The binder, an antibody Fv, covers a surface of strands and loops on a DUF3006 domain-containing protein from Bacillota. Hydrophobic side chains lie there beside a pair of lysines and a loop bearing a histidine.

Target sequence: MKAVIDRWEGEYAVLDIQGKIANIKKDQIPPDAREGDVLVKKHGQWMVDRKSSEKIKQETDHLADELWED

Starting design: VH: QVQLQQPGAELVQPGTSVRLSCKASGYTFTNYLMHWVKQRPGQGLEWIGEIEPPFGIANYNEKFKTKATLTVDKSSSTAYMQLSSLTSEDSAVYYCTRELPNSWVFPYWGQGTLVTVSA VL: DIQMTQSPASLSASVGETVTITCRASGNIGKYVAWYQQKQGKSPQLLVYNANTLADGVPSRFSGSESGTQYSLKINSLQPEDFGSYYCQHYYEAPLTFGSGTKLELK

Binder residues are marked HC for heavy chain or LC for light chain and numbered sequentially along each, while unmarked residues belong to the target. All structures and outcomes here are computed predictions, and real binding may differ.

## HC N102R

HC N102, in CDR-H3, makes a backbone hydrogen bond to Q45. With arginine in its place, is predicted binding up, down or flat?

Up, and the edit is kept. The arginine rests against Q28, and LC E93 gains a salt bridge with K42. The larger side chain probably helps by reaching the helix that carries Q28.

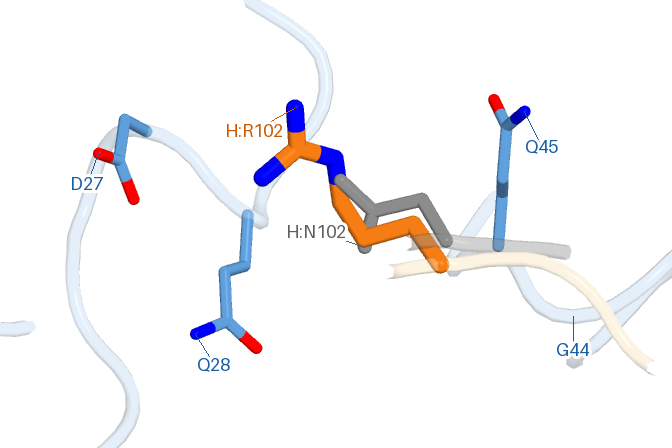
HC N102R beside D27, Q28, G44 and Q45, with the old side chain gray, the new one orange and target residues blue. Throughout, dashed lines are the polar contacts of just the one model drawn; the text goes by what most predictions agree on, which may be fewer bonds.

## HC F55Y

HC F55, in CDR-H2, lies against A22 and N23. Which is predicted to bind more strongly, HC F55Y or the best design so far?

The best design so far, so phenylalanine stays. Tyrosine adds only a hydroxyl, but the variant cannot be placed reliably on the target, which leaves the cause unclear.

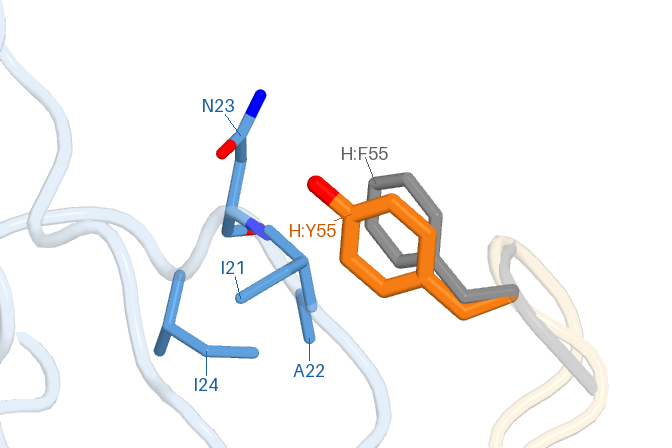
HC F55Y, laid onto the earlier design's pose, beside I21, A22, N23 and I24.

## HC W104Q

HC W104, in CDR-H3, spans K41, K42, H43 and G44. Should I worry about HC W104Q, or not?

Yes, binding is predicted to worsen, and the edit is dropped. No dependable pose emerges, but glutamine presumably cannot replace the broad surface that tryptophan lays against this stretch.

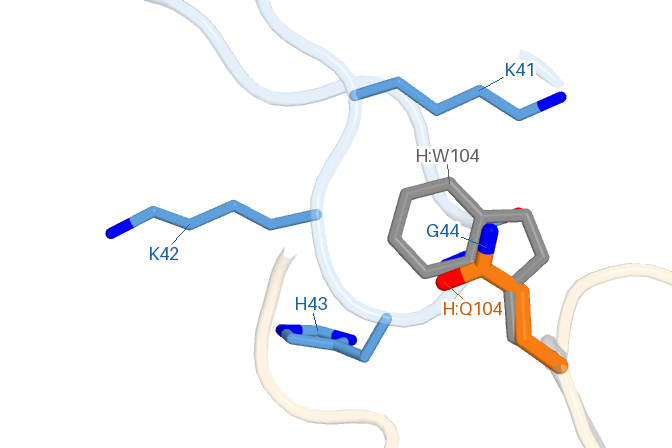
HC W104Q beside K41, K42, H43 and G44.

## HC N59F and LC Y92D

HC N59, in CDR-H2, touches M1, while LC Y92, in CDR-L3, shares a backbone hydrogen bond with H43. Is the variant with HC N59F and LC Y92D a stronger binder?

Yes, it is predicted to be stronger, and both edits carry forward. HC F59 meets M1, I17 and W46, a hydrophobic cluster suited to an aromatic ring. LC D92 keeps the backbone bond and adds a salt bridge with K42. Elsewhere, HC W104 gains contact with M1 and a backbone bond to H43, HC F55 trades A22 for Y12, and HC I57 leaves I17. Either edit, or both, could explain the gain.

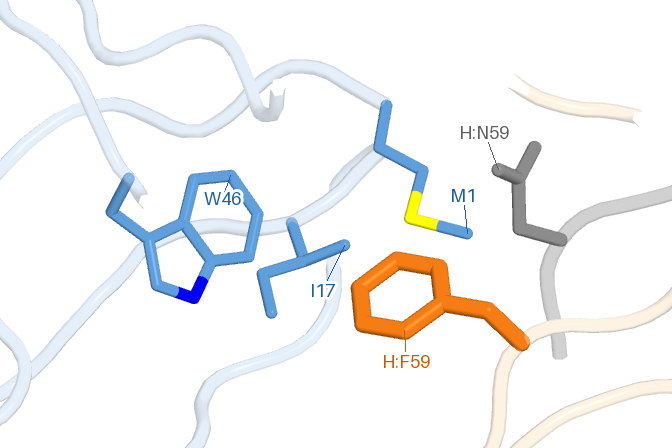
HC N59F beside M1, I17 and W46.

## HC E52M

HC E52, in CDR-H2, sits against I24. What is HC E52M likely to do to binding?

It is expected to enhance it, and the variant becomes the best design so far. Methionine contacts I17, HC I57 shifts from A22 to I17 and K20, and HC F55 returns from Y12 to A22, while HC R102 loses some contact with Q45. A flexible nonpolar side chain probably suits these isoleucines better than a charged one.

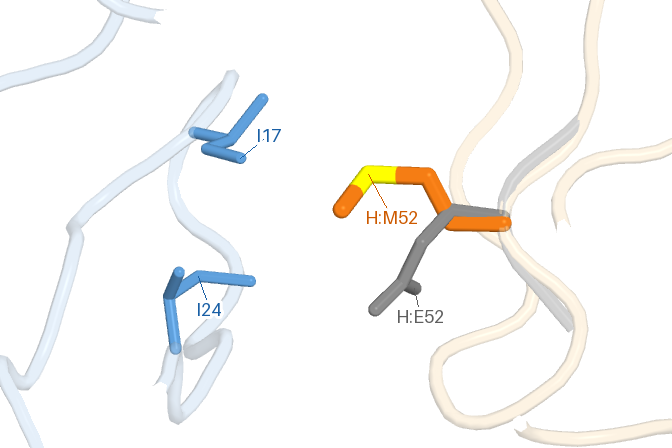
HC E52M beside I17 and I24, with the old binder laid onto the new pose.

## LC Y32H

LC Y32, in CDR-L1, leans on H43. What does LC Y32H do to binding?

Nothing notable: predicted binding holds steady, and tyrosine stays. Histidine also touches H43, suggesting that a smaller ring can supply this contact.

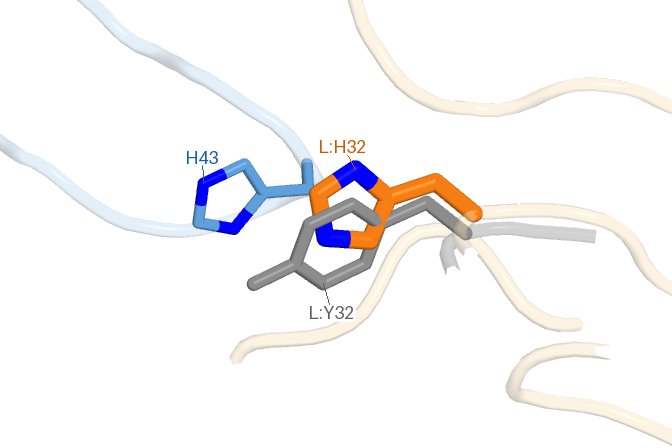
LC Y32H beside H43.

## HC W104H

HC W104 now covers M1 as well as K41 through G44. Does HC W104H send predicted binding up or down, or leave it flat?

Far down, so tryptophan stays. Of those contacts, histidine keeps only G44. HC F59 also loses W46, although LC Y91 gains a backbone bond with H43. The small polar ring apparently leaves too much of this surface uncovered.

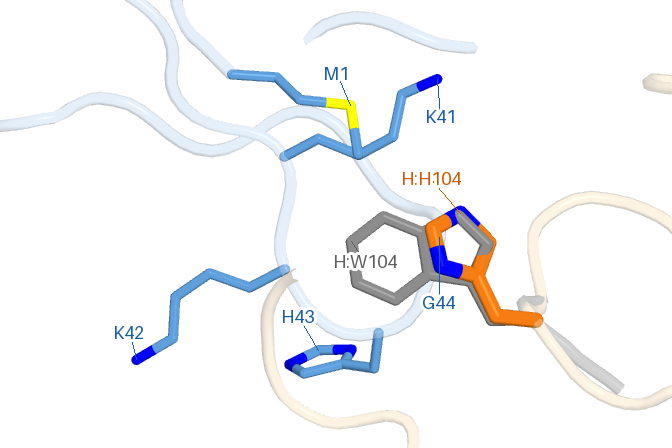
HC W104H beside M1, K41, K42, H43 and G44.

## LC Y91L

LC Y91, in CDR-L3, also rests on H43. Which binds more strongly, LC Y91L or the best design so far?

Neither; they are predicted to be equivalent, and the edit is not kept. Leucine only grazes H43, so the tyrosine's contact seems to contribute little.

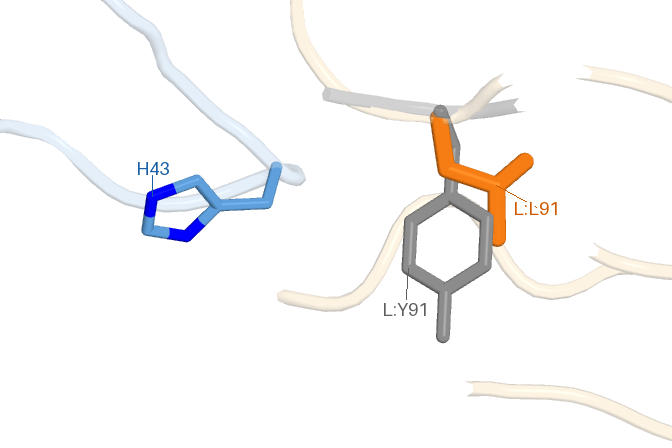
LC Y91L beside H43.

## HC I57Y and LC D92N

HC I57, in CDR-H2, contacts I17 and K20. LC D92 holds H43 through its backbone bond and a further hydrogen bond. Is HC I57Y with LC D92N any cause for concern?

Yes, binding is predicted to worsen greatly, and the pair is discarded. The tyrosine retains I17 and K20 and hydrogen bonds to the I17 backbone, while LC N92 keeps only the backbone bond. Despite added contacts at Q45 and H43, HC M52 loses I17 and HC F55 loses A22 and I24. The bulky ring may displace its neighbours, though this variant alone cannot separate the edits.

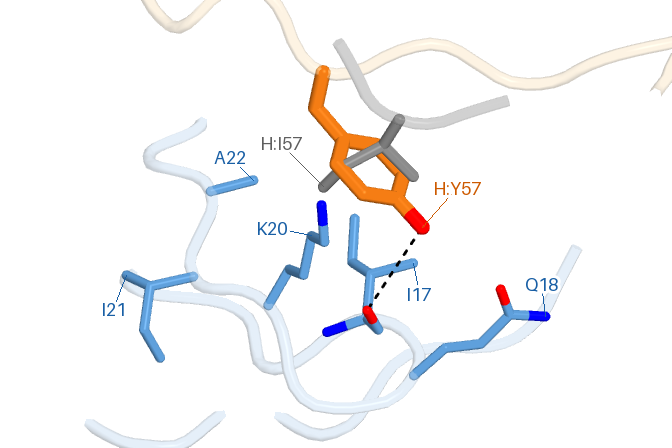
HC I57Y beside I17, Q18, K20, I21 and A22.

## LC D92E

LC D92E lengthens the acidic residue that hydrogen bonds to H43. Is this variant a stronger binder?

No, it is modelled to bind about as well, and aspartate stays. Glutamate retains just the backbone bond, and LC Y91 gains its own with H43. The exact length of this side chain appears unimportant.

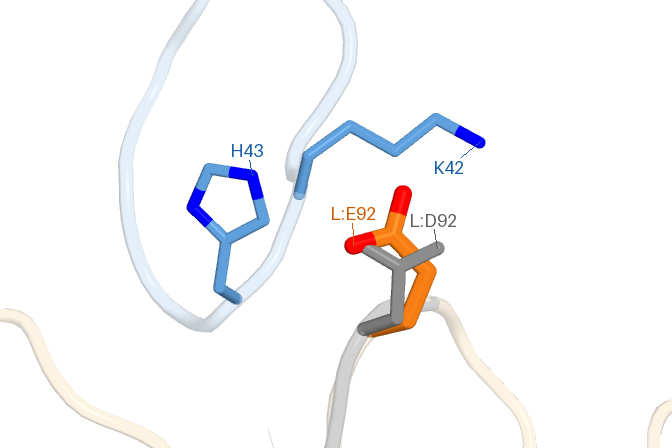
LC D92E beside K42 and H43.

## HC F55G

HC F55 now lies along A22, N23 and I24. What is HC F55G likely to do to binding?

It is expected to diminish it, so the edit is dropped. Glycine scarcely reaches I21. Other contacts rearrange: HC M52 picks up I24 and HC S103 bonds to the G44 backbone, but HC F59 loses W46, and the HC R102 bond to Q45 and LC E93 salt bridge disappear. Removing the ring probably costs both coverage of the strand and support for the loop.

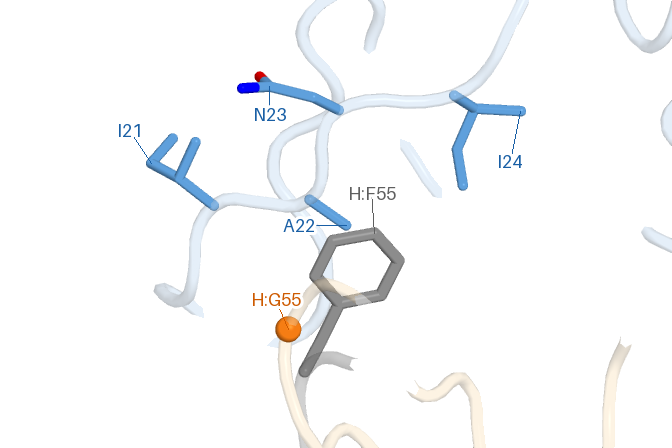
HC F55G beside I21, A22, N23 and I24.

## HC F55Y and LC Y32F

HC F55 covers A22 through I24, and LC Y32 touches H43. What do HC F55Y and LC Y32F together do to binding?

Predicted binding holds steady, and neither edit is kept. HC Y55 retains A22 and N23, giving up I24 but hydrogen bonding to the N23 backbone. LC F32 still meets H43. HC F55Y fared worse alone in an earlier design, so its effect may depend on the intervening edits or on its partner.

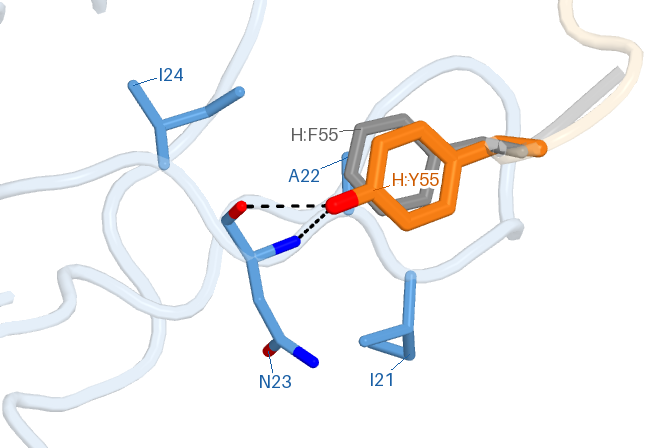
HC F55Y beside I21, A22, N23 and I24.

## HC R102H

HC R102 touches Q28 and makes a backbone hydrogen bond to Q45. With HC R102H, is computed binding up, down or flat?

Flat, and arginine stays. Histidine preserves both interactions, suggesting that reaching Q28 matters more than carrying a full positive charge.

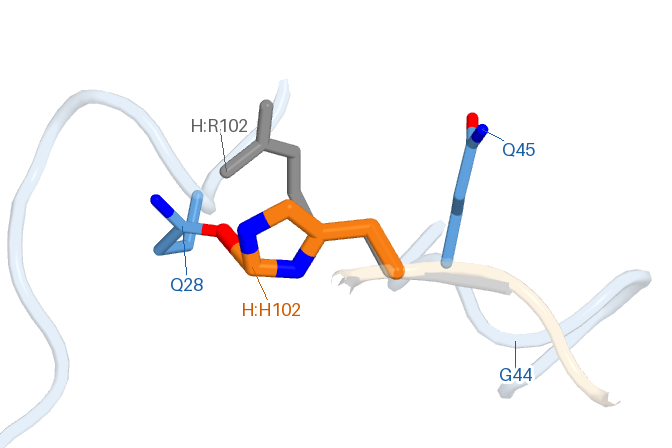
HC R102H beside Q28, G44 and Q45.

## HC L33E and LC D92I

HC L33, in CDR-H1, only brushes K41, and LC D92 hydrogen bonds to H43. How does HC L33E with LC D92I rank against the best design so far?

They look equivalent in the prediction, so the pair is not adopted. HC E33 forms a salt bridge with K41, and LC I92 keeps only the backbone bond. HC W104 and LC Y32 gain hydrogen bonds to H43, while HC F59 loses W46. Gains and losses may cancel, or the new bridge may add little because HC E50 already pairs with K41.

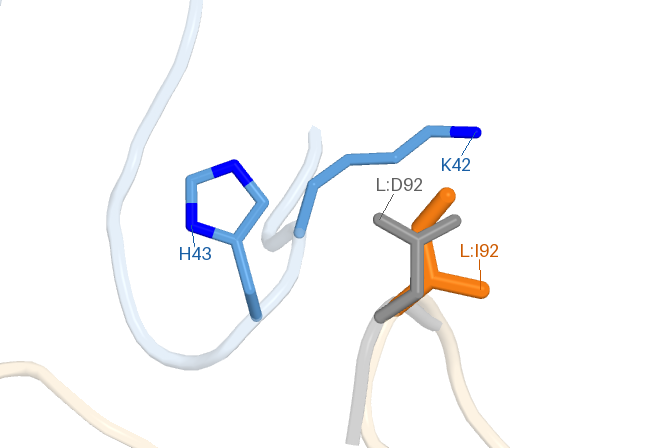
LC D92I beside K42 and H43.

## LC D92N

LC D92N, now on its own, removes the charge from a residue hydrogen bonded to H43. Should I worry about it, or not?

No, it is predicted to leave binding about the same, and aspartate stays. Asparagine keeps just the backbone bond, which seems sufficient. The large loss with the earlier pair therefore points to HC I57Y, alone or in combination.

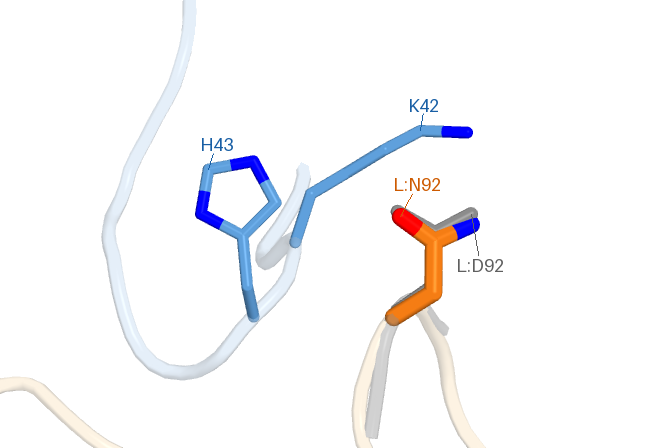
LC D92N beside K42 and H43.

## HC F55H and HC F59L

HC F55 lines A22 through I24, and HC F59 nestles against M1, I17 and W46. Is the variant with HC F55H and HC F59L a stronger binder?

No, it is predicted to be weaker, and both phenylalanines stay. Histidine touches A22 and hydrogen bonds to the N23 backbone, while leucine reaches only M1. Reduced hydrophobic contact is a plausible cause, but neither edit can be singled out.

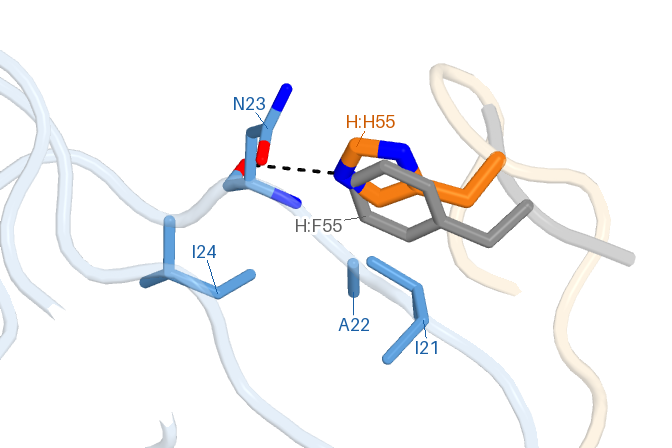
HC F55H beside I21, A22, N23 and I24.

## HC W104F

HC W104 contacts M1 and K41 through G44. What is HC W104F likely to do to binding?

It is expected to diminish it sharply, and tryptophan stays. Phenylalanine retains K41, H43 and G44 but misses M1 and K42. HC F59 also loses W46, and HC R102 its bond to Q45. With glutamine and histidine falling short too, the site seems to need tryptophan's full size and shape.

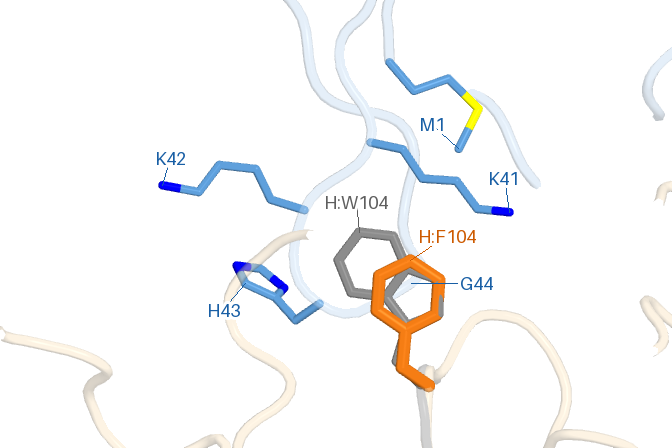
HC W104F beside M1, K41, K42, H43 and G44.

## Which design is best overall?

It carries HC E52M, HC N59F, HC N102R and LC Y92D. It is predicted to bind far better than the starting design, with a confidently modelled interface.

Final design: VH: QVQLQQPGAELVQPGTSVRLSCKASGYTFTNYLMHWVKQRPGQGLEWIGEIMPPFGIAFYNEKFKTKATLTVDKSSSTAYMQLSSLTSEDSAVYYCTRELPRSWVFPYWGQGTLVTVSA VL: DIQMTQSPASLSASVGETVTITCRASGNIGKYVAWYQQKQGKSPQLLVYNANTLADGVPSRFSGSESGTQYSLKINSLQPEDFGSYYCQHYDEAPLTFGSGTKLELK

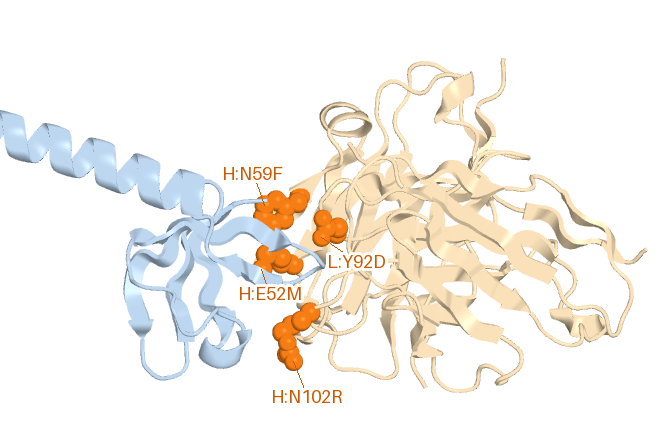
The final complex, with the target pale blue, the binder pale orange and side chains that differ from the start as orange spheres.

## What does this target want from a binder?

The predictions favor broad hydrophobic contact from the heavy chain. The clearest preference is for HC W104, spanning M1 and K41 through G44. In CDR-H2, they favor nonpolar HC M52 and compact HC I57 against I17, and a large aromatic ring at HC 55 along A22 through I24. HC F59 fits the cluster of M1, I17 and W46, though its benefit is never isolated. At HC 102, either arginine or histidine reaches Q28.

Around these positions, HC E50 and LC E93 pair with K41 and K42, and the light chain surrounds H43. The side chains tried at LC 32, 91 and 92 are largely tolerated, with the backbone bond from LC 92 to H43 persisting.

The predictions argue against shrinking HC 104, removing the ring at HC 55, leaving an acid at HC 52 and, probably, enlarging HC 57. An added hydrogen bond or salt bridge brings no predicted gain in the variants that give up hydrophobic contact without replacing it.